Side chains at the interface of a minibinder and a bacterial acyl-CoA thioesterase

The target is a bacterial acyl-CoA thioesterase, with the sequence: MFRHQHRVSYAECTVGNHIYHSRYLDLLEAARGEFLRSLGTTVLELQERDCIFPVVEARLRYKAPARYDDLLTIEVWPTLVEKVRVNFGHRILNQNGKLILEAETFHVCTGIDEKPKRVPEELAAKIQPHLQSSLFS

The starting design is a minibinder of 70 residues: SSSEFYAVVRIYPGKKKSKSGLSPPVLEITVFPEGGSTEEDEKIMREIFEELFEHFLKKHPFLRKYFEKN

Here is the predicted structure of the unmutated complex.
């Protein structure tokens, strides 16, 4: 299981001392970027080869709030790799092992013009061994 | 258990129309409670909706074009 850590700052929190609900999406994006790096590539390298992965659907289950100074562990795994599609599952736990968020993101491989194109075969081959079950099925 | 919420965001690209040009892209957001629905829950769901809407509005390339007029 790939894991990425993030410490919650004041800038990410409302006056009610919980992280903004949309801020989790930025954390998930960063974790996916680090997952790709662990496979020997980066979002930038793929973009330079005219390959990007825009989100076309996201599903989020908000289980509990994260608060200032929480140390979040963000787990990331691929749930699908197909001809033009890649999906990721995510789970966020706090420092006490409490479940904060579950999320799945659904992506289409495109060029920079956002027209669909085939996932590079070498990338698909690197992702395939890490496939795990979808969160919402 | 504590109040829990489920959100689904879908992004549809603009489609070519036969006579009037392209239809606009669609950003669809739905938020559900996973327990009972109280007045406090409805406030939280509205907050989630508004925050997700703003997030994807800023990140979606087609919407930046609408906001970046010179």
């Amino acid at each position: 299981m790939f894991r990425h850590q993030h410490r919650v700052s004041y800038a990410e929190c409302t006056v009610g001392n919980h992280i903004y609900h949309s801020r989790y999406l930025d954390l998930l994006e960063a974790a996916r970027g680090e997952f790709l790096r662990s496979l020997g590539t980066t979002v930038l390298e793929l973009q330079e080869r005219d390959c990007i992965f825009p989100v076309v659907e996201a599903r989020l289950r908000y289980k509990a709030p994260a608060r200032y100074d929480d140390l979040l562990t963000i787990e990331v795994w691929p749930t699908l790799v197909e001809k033009v599609r890649v999906n990721f599952g995510h789970r966020i736990l706090n420092q006490n092992g409490k479940l904060i968020l579950e999320a799945e993101t659904f992506h289409v491989c495109t060029g920079i013009d956002e027209k669909p194109k085939r996932v590079p075969e070498e990338l698909a081959a690197k992702i395939q061994p890490h496939l795990q079950s979808s969160l919402f099925s | 258990s504590s109040s829990e919420f489920y959100a689904v965001v879908r992004i549809y690209p603009g489609k070519k129309k036969s006579k009037s040009g392209l239809s606009p892209p669609v950003l669809e957001i739905t938020v559900f409670p996973e327990g009972g629905s109280t007045e406090e829950d409805e406030k939280i769901m509205r907050e989630i909706f508004e925050e997700l809407f703003e997030h994807f509005l800023k990140k979606h390339p087609f919407l930046r074009k609408y906001f970046e007029k010179n």

All structures and changes in binding described here are computational predictions rather than experimental observations.

The site consists of a target strand, running from Val56 to Tyr62, and a neighboring helix. The binder's first strand pairs with the target strand: binder Phe5, Ala7, Val9 and Ile11 form backbone hydrogen bonds with target Tyr62, Leu60, Ala58 and Val56, respectively. Salt bridges join binder Glu4, Arg10 and Glu34 to target Lys63, Glu57 and Arg61. The binder's first helix covers target His21, Ser22 and Leu25 with Ile48, Glu51, Leu52, His55 and Phe56, while its Lys59 pairs with target Glu29. Each mutant is built on the best design so far, initially the starting design.

For arginine 10 to tyrosine with leucine 52 to lysine, predicted binding deteriorates sharply relative to the starting design. Binder Arg10 ordinarily pairs with target Glu57, and binder Leu52 rests against target Ser22 and Leu25. The mutant cannot be placed reliably on the target. Losing a salt bridge and putting a charge beside a nonpolar side chain are both plausible causes.

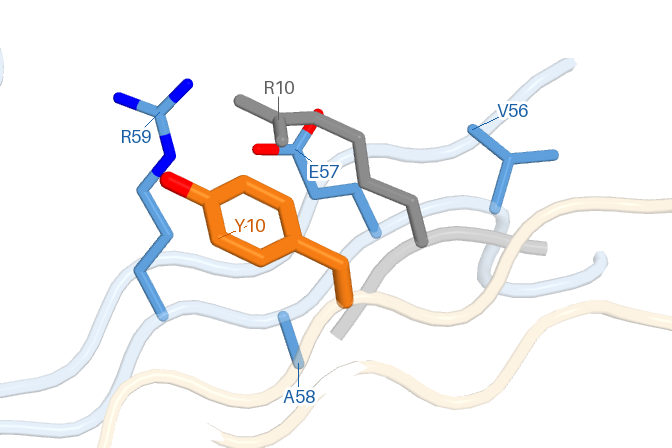
Arginine 10 to tyrosine near target Val56, Glu57, Ala58 and Arg59, with the old side chain gray, the new one orange and target residues blue. Throughout, dashed lines are the polar contacts of just the one model drawn; a bond that most other predictions lack is treated as absent in the text.

Predicted binding after alanine 7 to glutamate, valine 9 to arginine and glutamate 34 to alanine is far worse than that of the starting design. No convincing bound arrangement emerges. Binder positions 7 and 9 pair with target Leu60 and Ala58, where long, charged side chains probably fit poorly, and alanine 34 cannot keep the salt bridge to target Arg61.

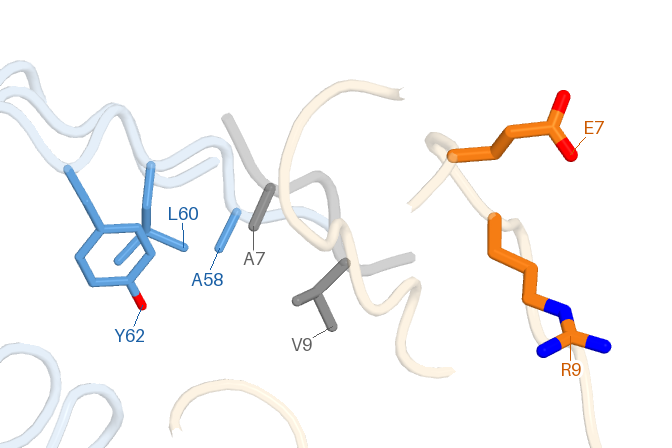
Alanine 7 to glutamate and valine 9 to arginine, overlaid on the earlier complex, with target Ala58, Leu60 and Tyr62.

The complex carrying glutamate 4 to serine, glutamate 47 to alanine and leucine 52 to glutamate is predicted to be much less tight than the starting complex. Its geometry is uncertain. Binder Glu47 only grazes target His21, so likelier causes are the charge introduced near target Leu25 or the removal of the acid that pairs with target Lys63.

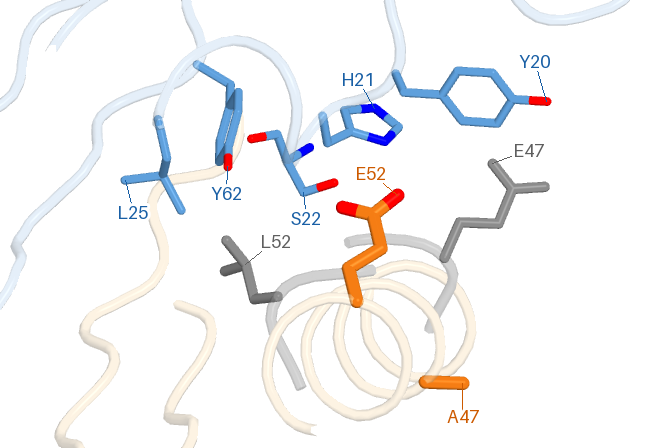
Leucine 52 to glutamate and glutamate 47 to alanine, overlaid on the earlier complex, with target His21, Ser22 and Leu25.

The mutant with valine 8 to methionine and phenylalanine 56 to arginine is expected to engage the target far less strongly than the starting design. Before mutation, binder Val8 lies against target Arg59, and binder Phe56 against target Leu25. The new contacts cannot be assigned with confidence. A charge near Leu25 is again a suspect, although the methionine may contribute.

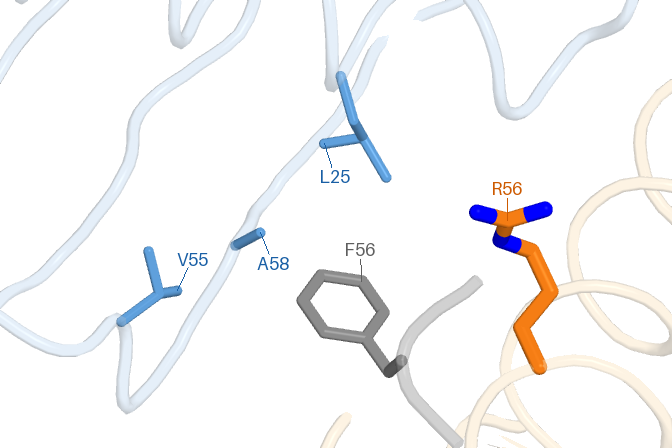
Phenylalanine 56 to arginine, overlaid on the earlier complex, with target Leu25, Val55 and Ala58.

Computationally, the binder carrying serine 2 to asparagine and glutamate 4 to threonine binds comparably to the starting design, which is retained. Both positions lie in the binder's opening loop. Position 2 loses a faint contact with target Lys63, while Thr4 gives up the salt bridge but lies against target Arg61 and Lys63. That charge pair thus appears dispensable.

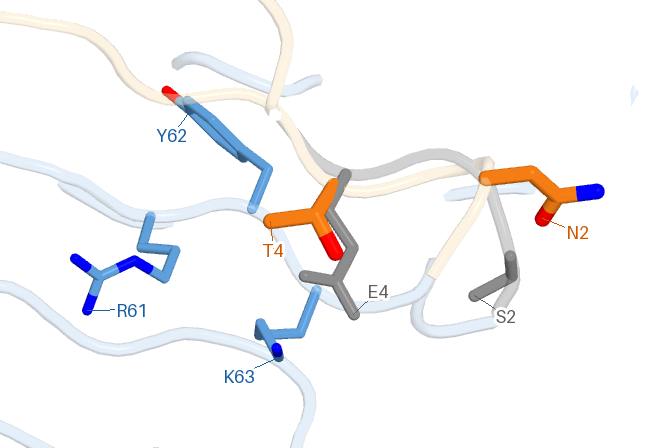
Glutamate 4 to threonine and serine 2 to asparagine, with target Arg61, Tyr62 and Lys63.

For phenylalanine 5 to leucine, valine 9 to phenylalanine and proline 61 to leucine, predicted binding deteriorates relative to the starting design. Binder Leu5 keeps its backbone bond to target Tyr62 but loses the packing that the ring provides. Binder Phe9 gains contact with target Val55 and Ala58, and Leu61, in the binder's second helix, brushes target Glu114. Meanwhile binder Tyr6 and Ile11 lose packing, suggesting a poorer fit along the strand.

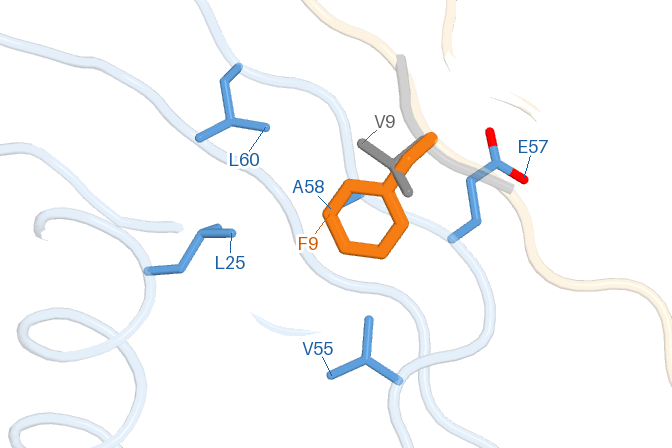
Valine 9 to phenylalanine among target Leu25, Val55, Ala58 and Leu60.

Predicted binding after serine 2 to asparagine, phenylalanine 32 to glutamate and histidine 55 to tyrosine is better than that of the starting design. Binder Tyr55 preserves the histidine's packing against target Ser22 and Leu25 and adds a hydrogen bond to target Asp26, although binder Glu51 loses one to target His21. Tyrosine's longer reach is a reasonable explanation, since binder Asn2 and Glu32 make no lasting target contact, but its effect is not isolated. All three mutations are carried forward in the best design so far.

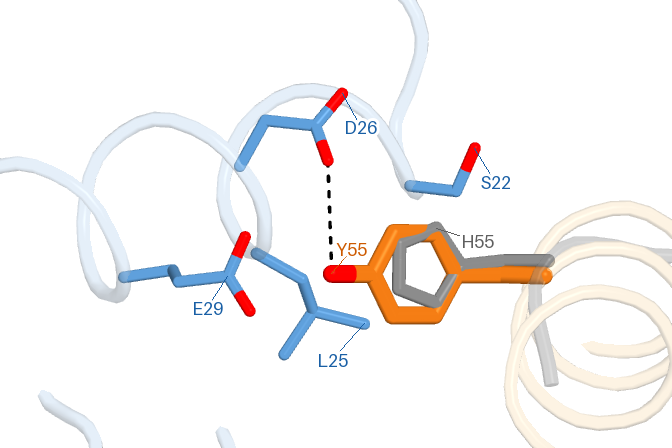
Histidine 55 to tyrosine beside target Ser22, Leu25, Asp26 and Glu29.

The complex carrying glutamate 4 to aspartate and isoleucine 48 to methionine is predicted to be less tight than that of the best design so far. Binder Asp4 still forms a salt bridge with target Lys63, and binder Met48, like the isoleucine, sits against target His21 and Tyr62. The contacts do not explain the loss.

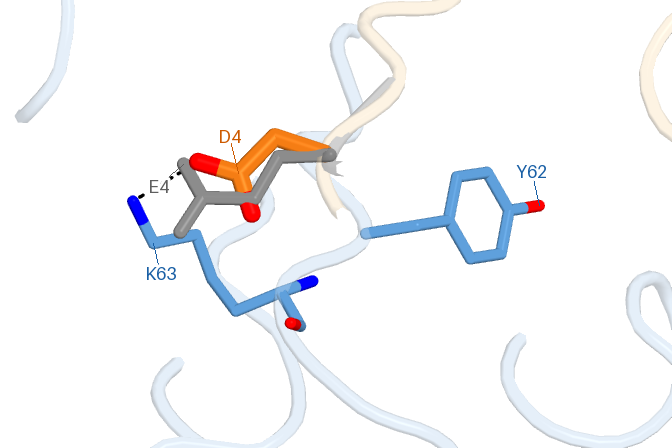
Glutamate 4 to aspartate beside target Tyr62 and Lys63.

The mutant with tyrosine 6 to phenylalanine, arginine 10 to serine and glutamate 47 to aspartate is expected to engage the target about as strongly as the best design so far, and is not kept. Binder Phe6 retains contact with target Arg59, Arg61 and Phe136 and adds Leu60, while binder Asp47 stays peripheral. Binder Ser10 loses the salt bridge to target Glu57 but also removes a positive charge near target Arg59, changes that may offset each other.

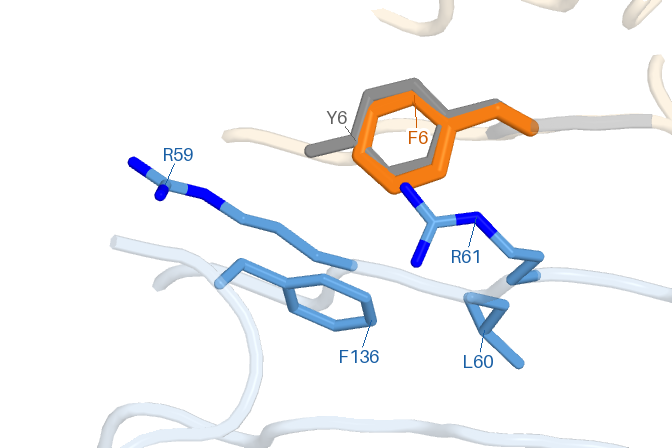
Tyrosine 6 to phenylalanine among target Arg59, Leu60, Arg61 and Phe136.

Computationally, the binder carrying phenylalanine 5 to isoleucine and glutamate 51 to histidine binds less favorably than the best design so far. Binder Ile5 loses the packing against target Tyr62. Binder Glu51 forms hydrogen bonds with the backbone of target His21 and Ser22, whereas histidine keeps only the first. These residues begin a helix, where exposed backbone amides suit a carboxylate, so either mutation could be costly.

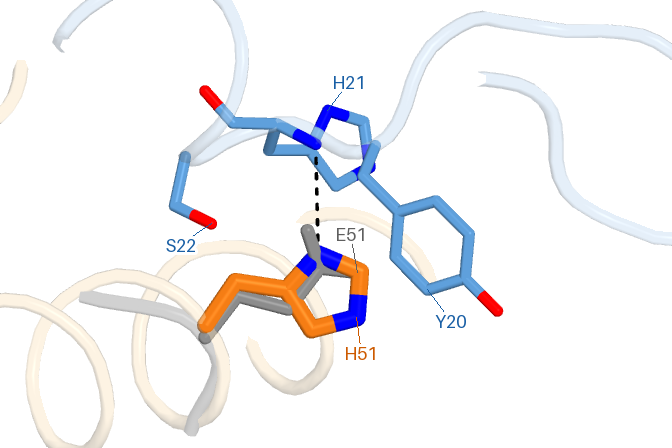
Glutamate 51 to histidine beside target Tyr20, His21 and Ser22.

For tyrosine 6 to histidine with glutamate 34 to asparagine, predicted binding is essentially unchanged, and the best design so far stands. Binder His6 keeps its packing against target Arg61 but not Arg59 or Phe136. Binder Asn34, in a loop, loses both the packing and the salt bridge to Arg61. The lost contacts seem to contribute little.

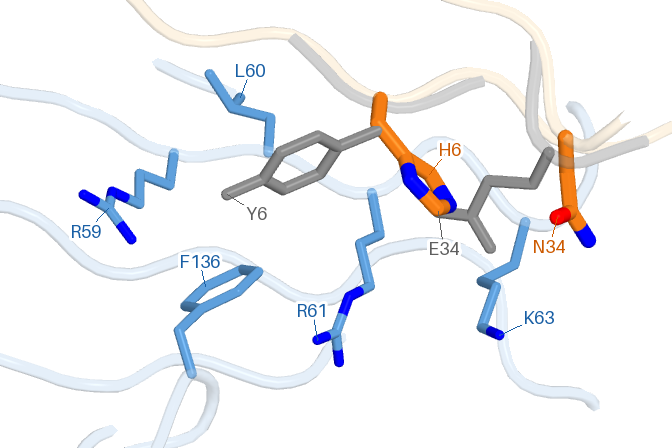
Tyrosine 6 to histidine and glutamate 34 to asparagine, with target Arg59, Arg61 and Phe136.

Predicted binding after tyrosine 6 to histidine and glutamate 51 to lysine is far worse than that of the best design so far. Binder Lys51 touches target Ser22 but makes neither bond to the helix backbone. Binder His6 only skims the target strand, and binder Tyr55 shifts its hydrogen bond from target Asp26 to Glu29. Because His6 is tolerated in the preceding mutant, suspicion falls on the lysine, whose charge ill suits the positive end of a helix.

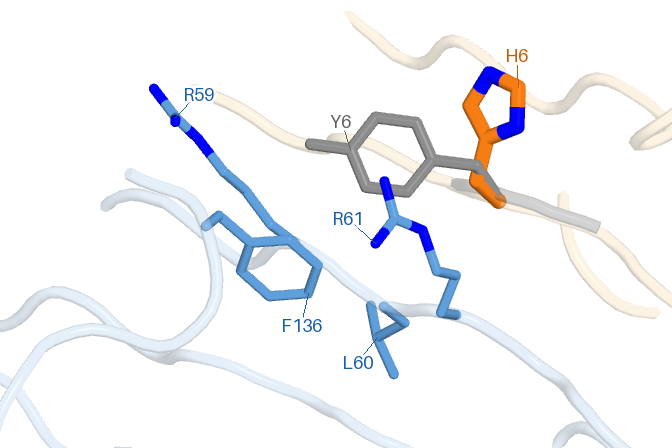
Tyrosine 6 to histidine near target Arg59, Leu60, Arg61 and Phe136.

The complex carrying glutamate 34 to leucine and tyrosine 55 to lysine is predicted to be less tight than that of the best design so far. Binder Leu34 touches target Arg61 without a salt bridge. Binder Lys55 still lies against target Ser22 and Leu25 and now forms a salt bridge with Asp26, while binder Phe5 loses its packing against target Tyr62. Since position 34 can apparently spare its charge, lysine may be a poor substitute for the ring at 55.

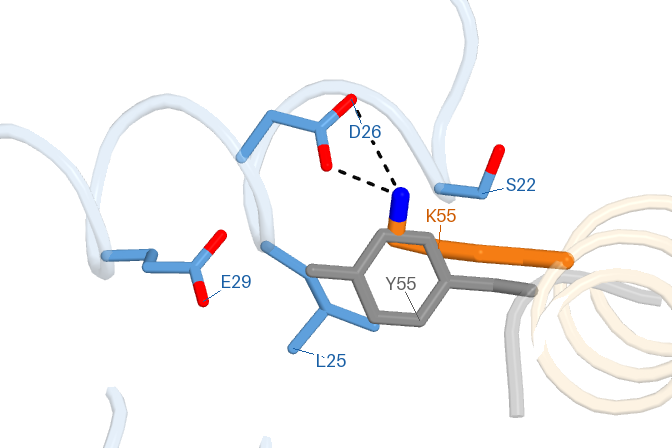
Tyrosine 55 to lysine beside target Ser22, Leu25, Asp26 and Glu29.

The mutant with tyrosine 6 to tryptophan, glutamate 51 to leucine and tyrosine 55 to glycine is expected to engage the target far less strongly than the best design so far. Binder Trp6 keeps the tyrosine's contacts, but binder Leu51 cannot bond to the target helix backbone, and binder Gly55 loses target Asp26 and scarcely reaches Leu25. New contacts from binder Phe56 and Lys58 apparently fail to compensate.

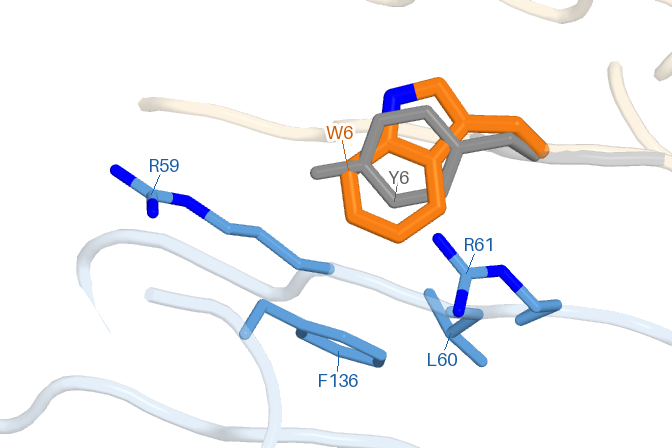
Tyrosine 6 to tryptophan among target Arg59, Leu60, Arg61 and Phe136.

Computationally, the binder carrying histidine 60 to asparagine and phenylalanine 67 to tyrosine binds more favorably than the best design so far. Binder His60, in a loop, lightly touches target Pro54 and Val55, whereas neither Asn60 nor Tyr67, in the binder's second helix, makes a persistent target contact. Direct contacts therefore leave the gain unexplained. Both mutations are carried forward.

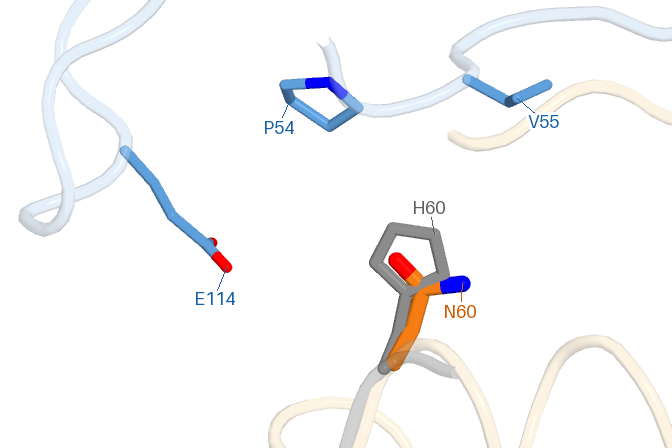
Histidine 60 to asparagine near target Pro54, Val55 and Glu114.

For glutamate 4 to threonine with phenylalanine 49 to arginine, predicted binding holds steady, and the best design so far is retained. Binder Thr4 again exchanges the salt bridge for packing against target Arg61 alongside Lys63, while binder Tyr6 loses its packing against Arg61. Position 49 belongs to the binder's first helix but stays off the target, which may explain why a charge is tolerated there.

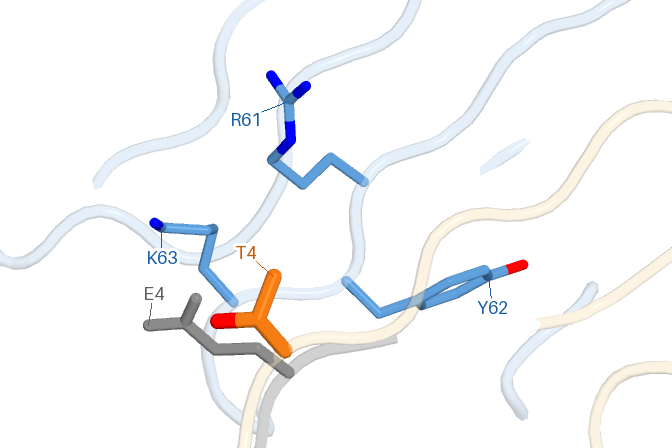
Glutamate 4 to threonine beside target Arg61, Tyr62 and Lys63.

Predicted binding after glutamate 4 to threonine and lysine 58 to arginine is on par with that of the best design so far, and neither mutation is kept. Binder Thr4 behaves as before, and neither basic side chain at helix position 58 holds on to the target. Binder Phe5 and Tyr6 lose packing against target Tyr62 and Arg61, respectively, without evident cost.

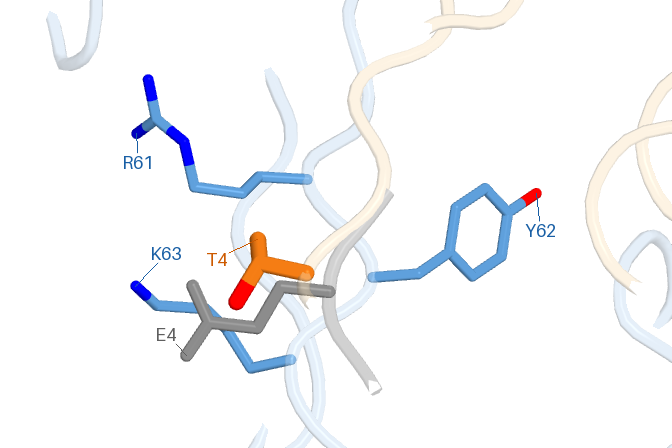
Glutamate 4 to threonine with target Arg61, Tyr62 and Lys63.

The complex carrying glutamate 4 to threonine and valine 26 to isoleucine is predicted to be about as tight as that of the best design so far, which stays in place. Position 26 lies on a binder strand and has no regular target contact before or after. Binder positions 4, 5 and 6 change as in the preceding mutant, so lost packing against target Tyr62 need not itself weaken predicted binding.

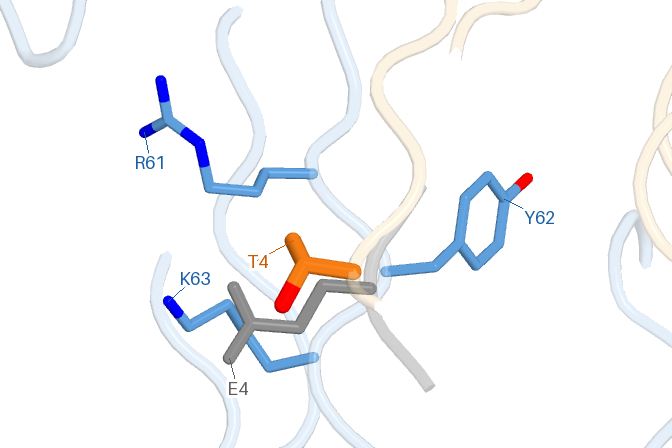
Glutamate 4 to threonine near target Arg61, Tyr62 and Lys63.

The best design overall combines serine 2 to asparagine, phenylalanine 32 to glutamate, histidine 55 to tyrosine, histidine 60 to asparagine and phenylalanine 67 to tyrosine. It has a confidently modelled interface and is predicted to bind better than the starting design.

Its sequence is: SNSEFYAVVRIYPGKKKSKSGLSPPVLEITVEPEGGSTEEDEKIMREIFEELFEYFLKKNPFLRKYYEKN

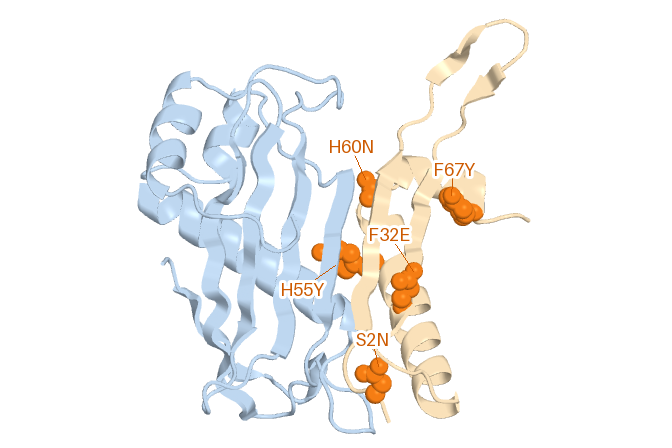
The final complex, with the target pale blue, the binder pale orange and side chains that differ from the start as orange spheres.

Against this target, the predictions favor a binder that pairs with the target strand through positions 5, 7, 9 and 11 and covers the beginning of the neighboring helix. Because the mutations come in groups, individual preferences are inferences. On the binder helix, they point to glutamate at 51 for the backbone of target His21 and Ser22, tyrosine at 55 for target Leu25 and Asp26, and nonpolar residues at 48, 52 and 56, here isoleucine, leucine and phenylalanine. On the binder strand, they support keeping phenylalanine at 5 and small nonpolar residues at 7 and 9. Binder Asn60 and Tyr67 are favored together despite lying outside the interface.

The predictions are more permissive about the ring at binder position 6 and the salt bridges from 4, 10 and 34. The changes they discourage are charges at 7, 9, 52 or 56, a bulky residue at 9, loss of the carboxylate at 51 and removal of the ring at 55.